Side-chain replacements in a nanobody against a UPF0175 family protein

The target was a UPF0175 family protein from an unclassified Microbulbifer.

Target sequence: MKIELDEALMTKIGVDEQEARELLAIALYKYKGIHGSQAGKLIGKSEFDFHNLLAEKGENVNYGLDDLVDDIKDNDL

Starting nanobody, numbered sequentially rather than by an antibody scheme: QVQLQESGGGLVQAGGSLRLSCAASGNTSRINGMGWYRQAPGKEREFVASITSKGATVYADSVKGRFTISRDNAKNTVYLQMNSLKPEDTAVYYCAVNVLRSPYSTETTDYWGQGTQVTVSS

The predicted pose of the binder on its target:
């Protein structure tokens, strides 16, 4: 399976290919119930790497949302 | 290049508590994540909990609210406090760490302990 995304849009929002894979793996883990080893495989890393990533993204998701809001406001100025 | 030594396993009654420890030794300067997995007889190894060097944690749903992971970075030791134990928690518990391959790389190498038995009798 291949997914084509608008490269200009992805560049503008600051998400590269690896982070897109990571976010997809996390979404599949949370909402489709895939195993952590499958999630690790999707991102080219071990299951343990995936669980550590999940911990880091859980902490960063709240700050990332707030940062995005601030960036939008700054750009409008 | 990293050796892991688990301790604290044993036999406990249902509803009881155990505290597992895992000390890392050897080339420990770039330890990133530390965590616990478990494997019951006839089952695949499953994730229990992990903790990052900054203290961010994640738990399997089956242990949330009962188990607490913590670490002492000065001692390179990770702990698992297991409360309200159930017979289904019976397994060999494996310590895991990952180590950054260099100061400029995001690549890691995983290291695993030999495991410690936890048996919860009904």
């Amino acid at each position: 399976m291949k997914i084509e995304l608008d490269e200009a849009l992805m560049t503008k929002i600051g998400v590269d290919e690896q982070e897109a894979r990571e976010l997809l793996a996390i979404a599949l883990y949370k909402y489709k119930g895939i195993h952590g080893s499958q999630a690790g495989k999707l991102i080219g890393k071990s299951e343990f790497d995936f669980h550590n990533l999940l911990a880091e993204k859980g902490e960063n998701v709240n700050y990332g949302l707030d940062d995005l809001v601030d960036d939008i406001k700054d750009n409008d100025l | 290049q990293v050796q892991l030594q688990e301790s604290g396993g044993g036999l406990v009654q249902a509803g009881g508590s155990l505290r597992l420890s895992c000390a890392a030794s050897g080339n420990t300067s770039r330890i990133n994540g530390m965590g616990w997995y478990r494997q019951a007889p006839g089952k695949e190894r499953e994730f229990v909990a992990s903790i990052t060097s900054k203290g961010a944690t994640v738990y399997a749903d089956s242990v949330k609210g009962r188990f607490t992971i913590s670490r002492d970075n000065a001692k390179n030791t990770v702990y698992l406090q297991m409360n309200s134990l159930k017979p289904e928690d019976t397994a060999v518990y494996y310590c895991a760490v990952n180590v950054l391959r260099s100061p400029y790389s995001t690549e890691t190498t995983d290291y695993w302990g030999q495991g410690t038995q936890v048996t919860v009798s009904s």

All structures, and every gain, loss or lack of change reported here, were computed rather than measured.

The first variant combined S50H, A56K, T108R and D110M. Binder Ser50, Thr108 and Asp110 had hydrogen-bonded to target Asn52, Asp49 and Ser46, respectively. Asp110 had also touched target Phe48 and lain near the like-charged Asp49, while binder Ala56 had rested against target Ala55 and Glu59. By the score, the variant was inferior to the starting baseline. It had no reliable binding pose, perhaps because several polar contacts were disturbed together.

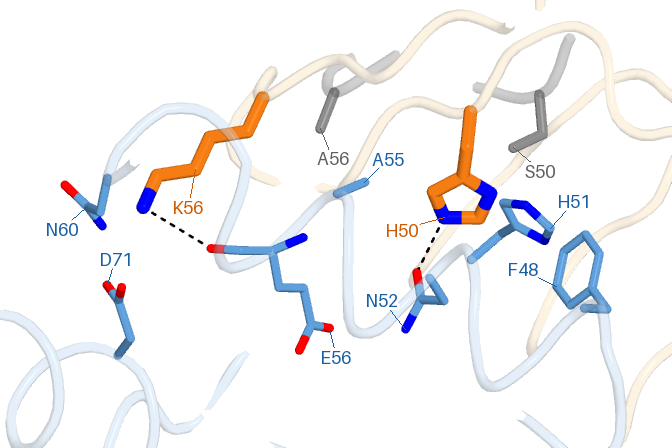
A56K and S50H near target His51, Asn52 and Ala55, with old side chains gray, new ones orange and target residues blue. Each close-up shows one of several predicted models, with close polar atoms joined by dashes; the text counts only contacts that most of the models share.

S50P and T57S altered CDR2, where binder Ser50 bonded to target Asn52 and binder Thr57 grazed target Ala55. This pair was also inferior, and its placement was uncertain. Proline has no hydroxyl and can distort a strand, although its effect was not isolated.

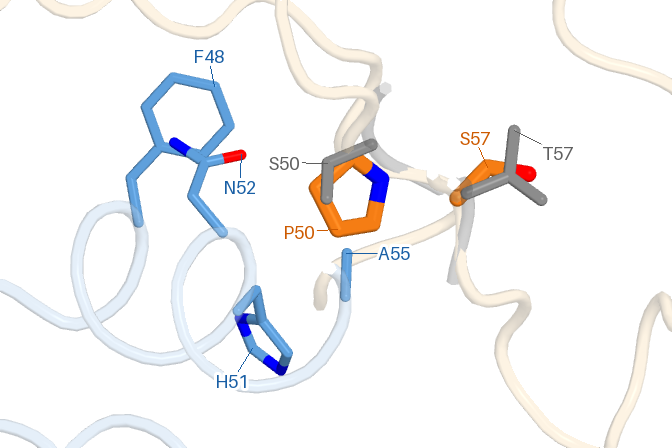
S50P and T57S laid onto the baseline pose, near target Asn52 and Ala55.

S50T changed only the serine that bonded to target Asn52. The variant was far superior by the score and became the baseline. Binder Thr50 kept the hydrogen bond and added packing against target His51. Threonine is serine with an extra methyl group, which probably filled a small space without sacrificing the hydroxyl.

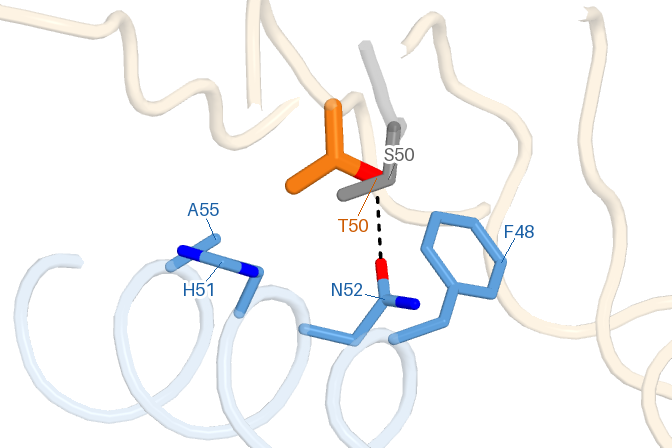
S50T beside target Phe48, His51 and Asn52.

T50Y and V58W put aromatic rings in place of that threonine and of binder Val58, which lay against target Leu54 and Ala55. The result was far inferior to the new baseline. No dependable pose emerged, suggesting that one or both rings were too large.

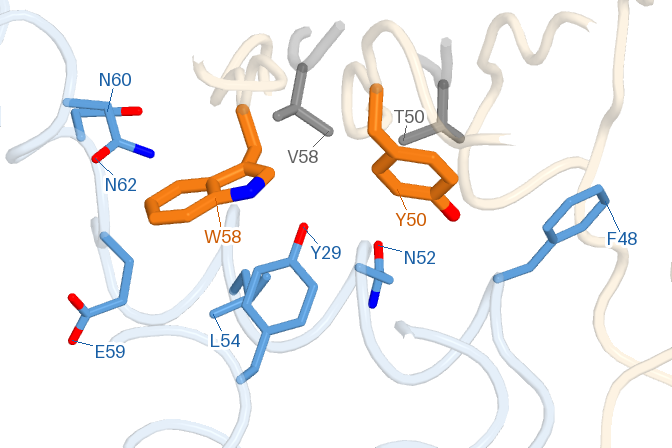
T50Y and V58W with target Phe48, Asn52 and Leu54.

G35I added a branched side chain in CDR1, where binder Gly35 made only slight contact with target Phe48. The score placed it far below the baseline, and the complex could not be modelled with confidence. Glycine may have left room that the target's ring needed.

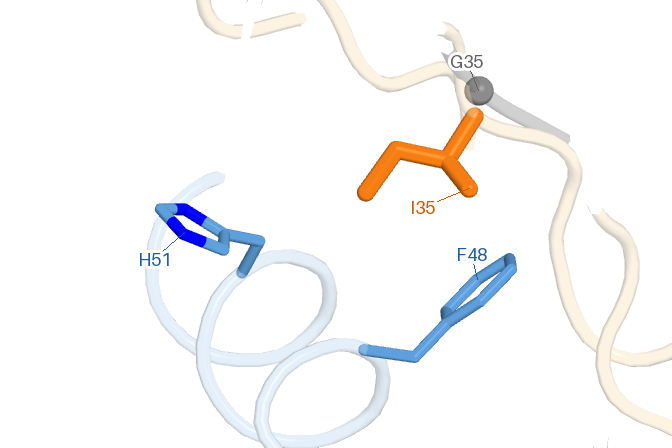
G35I near target Phe48 and His51.

T50E replaced the threonine that contacted target His51 and Asn52. This variant proved far inferior and lacked a well-defined pose. Glutamate was probably too long for the site, and it would have brought negative charge toward an already acidic helix.

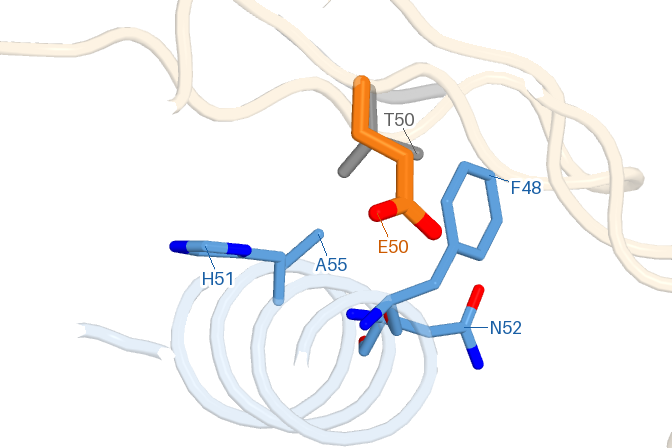
T50E with target His51, Asn52 and Ala55.

G35L was paired with V97S in CDR3; both original residues had lightly brushed target Phe48. By the score, the pair was far inferior. Its placement was unresolved. Leucine may have crowded the ring as isoleucine seemed to, though losing the valine could also have mattered.

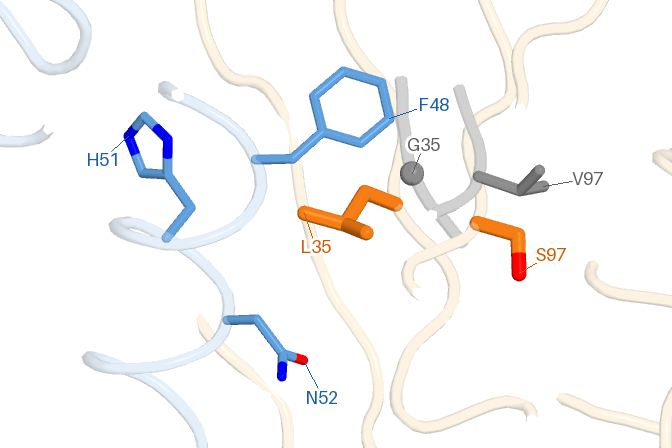
G35L and V97S near target Phe48, His51 and Asn52.

Another variant carried G33S, G35D, V58T and T106I. Binder Gly33 had skimmed target Phe48 and Asn52, Gly35 target Phe48, and Thr106 target Lys45, while binder Val58 had packed against target Leu54 and Ala55. The combination was far inferior, with no trustworthy pose. A charge beside the target's aromatic ring was a plausible cause, but the replacements could not be judged separately.

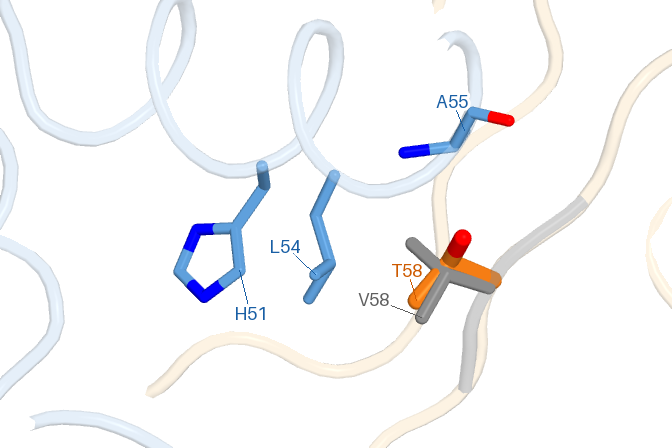
V58T laid onto the baseline pose, near target His51, Leu54 and Ala55.

M34F enlarged a CDR1 residue that had marginal contact with target Phe48 and Asn52. It was far inferior by the score. Binder Phe34 still grazed target Phe48, and binder Asn98 gained a hydrogen bond to target Asn52, so the contacts did not explain the loss. This position usually faces a nanobody's core, where the ring may have fitted poorly.

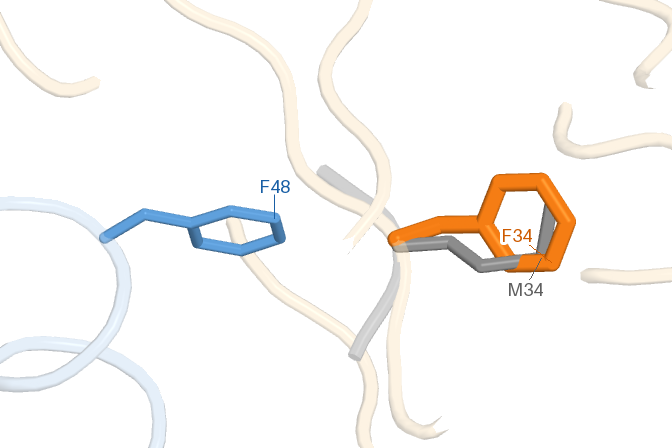
M34F beside target Phe48.

T50L and K54H replaced the binder's threonine at target His51 and Asn52 and its lysine against target Glu59. The variant fell far short of the baseline and had no convincing pose. Losing the hydroxyl, weakening the positive charge, or both could have been responsible.

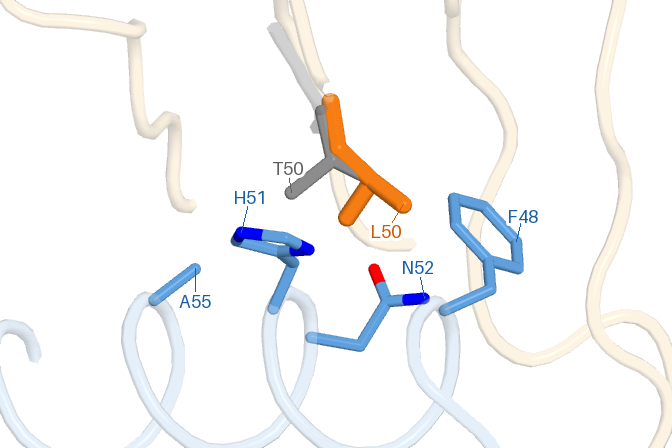
T50L laid onto the baseline pose, with target Phe48, His51 and Asn52.

G33K, T50R, N98D and D110E were tested together. Binder Gly33 had bordered target Phe48 and Asn52, and binder Thr50 had contacted target His51 and Asn52. In CDR3, Asn98 had touched target Phe48 and bonded to Asp49, while Asp110 had bonded to target Ser46 close to that same aspartate. The score rated this variant far inferior, and its pose was indeterminate. The long basic side chains may not have fitted, and binder Asp98 could have repelled target Asp49.

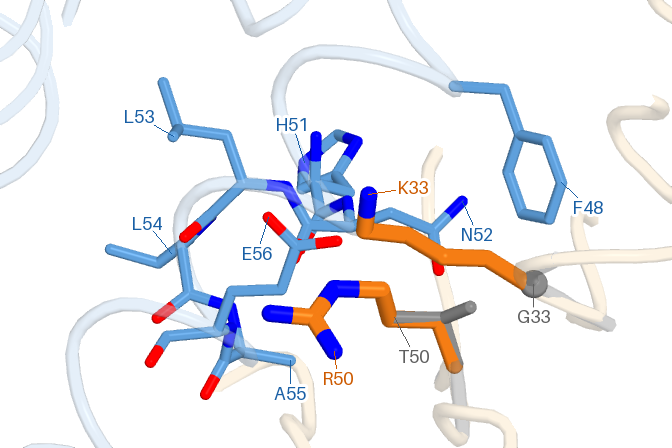
T50R and G33K laid onto the baseline pose, near target Phe48, His51 and Asn52.

G35T placed a modest polar side chain at the glycine bordering target Phe48. It was far inferior, again without a reliable pose. Since hydrophobic, acidic and neutral polar residues had all fared badly here, lack of space seemed the simplest explanation.

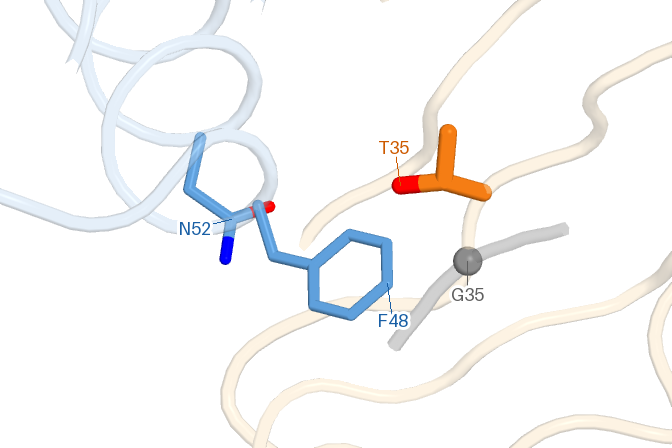
G35T near target Phe48 and Asn52.

N32R and I51V changed residues with little interface contact: binder Asn32 just reached target Glu56, and binder Ile51 just reached target Asn52. The pair was superior by the score and became the baseline. Binder Arg32 formed salt bridges with target Asp49 and Glu56 and packed against Asn52 and Glu56, whereas binder Val51 remained peripheral.

The binder's framework contacts shifted too. Tyr37 left target His51 and hydrogen-bonded to Glu47 and the Phe48 backbone, and binder Phe47 gained packing against target Phe48. Binder Asn98 lost its bond to target Asp49. Arginine's reach and charge probably suited the acidic surface, although neither replacement was tested alone.

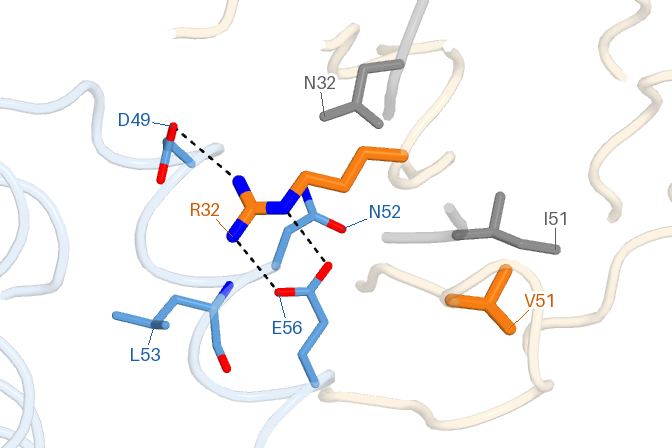
N32R and I51V with target Asp49, Asn52 and Glu56.

G33E and A96D introduced acids at binder Gly33, on the fringe of target Phe48 and Asn52, and at binder Ala96, which packed against that phenylalanine. Relative to the updated baseline, the variant was far inferior. It could not be placed confidently, possibly because burying carboxylates beside a hydrophobic ring is costly.

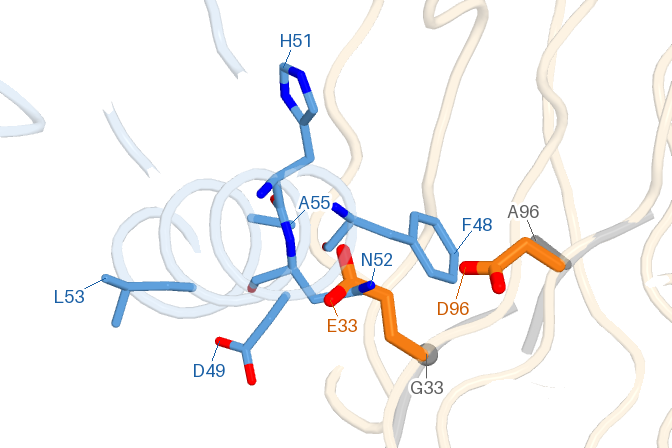
G33E and A96D laid onto the baseline pose, near target Phe48, Asp49 and Asn52.

K54E reversed the charge of the binder lysine lying against target Glu59. This single replacement was far inferior by the score and left the pose uncertain. An attraction had probably become a repulsion.

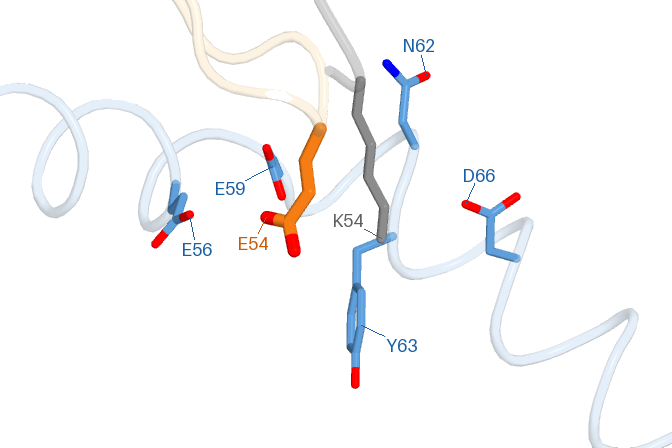
K54E laid onto the baseline pose, near target Glu56 and Glu59.

T57I, V58D, L100Y and Y104T spanned CDR2 and CDR3. Binder Thr57 had grazed target Ala55, binder Val58 had rested on target Leu54 and Ala55, and binder Leu100 and Tyr104 had made no persistent contact. The variant was superior by the score and was retained. Binder Asp58 preserved the packing and added a hydrogen bond to target His51. Binder Ile57 and Tyr100 only brushed target Ala55 and Glu56, respectively, and Thr104 remained out of steady contact.

Elsewhere, binder Ala56 gained packing on target Ala55, while binder Thr52 lost its contacts with target Ala55, Glu56 and Glu59. The new bond to histidine may explain why an acid was accepted here, but no replacement could be credited individually.

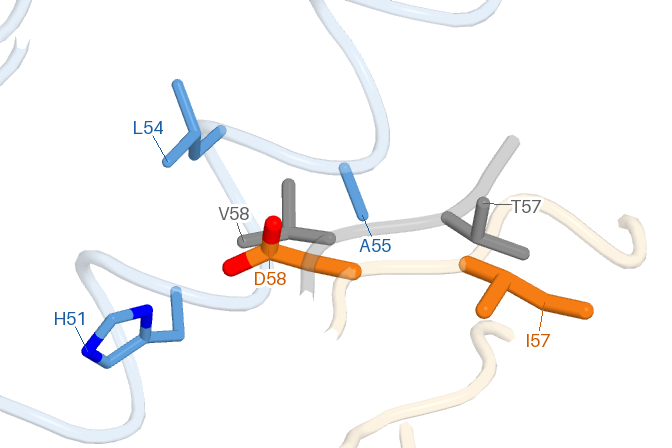
V58D and T57I beside target His51, Leu54 and Ala55.

This was the best design overall, carrying N32R, S50T, I51V, T57I, V58D, L100Y and Y104T. It was far superior to the start by the score, and its interface was predicted with confidence.

Final sequence: QVQLQESGGGLVQAGGSLRLSCAASGNTSRIRGMGWYRQAPGKEREFVATVTSKGAIDYADSVKGRFTISRDNAKNTVYLQMNSLKPEDTAVYYCAVNVYRSPTSTETTDYWGQGTQVTVSS

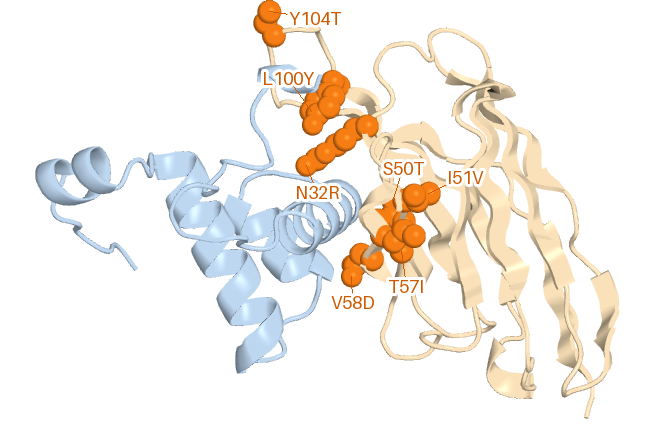
The final complex, with the target pale blue, the binder pale orange and side chains that differ from the start as orange spheres.

The predictions favored a close fit around target Phe48, with aromatic binder residues at Tyr37 and Phe47, compact ones at Ala96 and Asn98, and no side chain at Gly35. Position 50 did best with threonine, small enough to pack against target His51 while bonding to Asn52. Around this center, the best model used binder Arg32 to pair with target Asp49 and Glu56, Asp58 to bond to target His51, and Thr108 and Asp110 to bond to target Asp49 and Ser46. Positive charge was preferred at binder position 54, near target Glu59. The predictions argued against any of the side chains tried at binder position 35, phenylalanine at 34, long or bulky residues at 50, an acid at 54 and, less conclusively, acids beside target Phe48.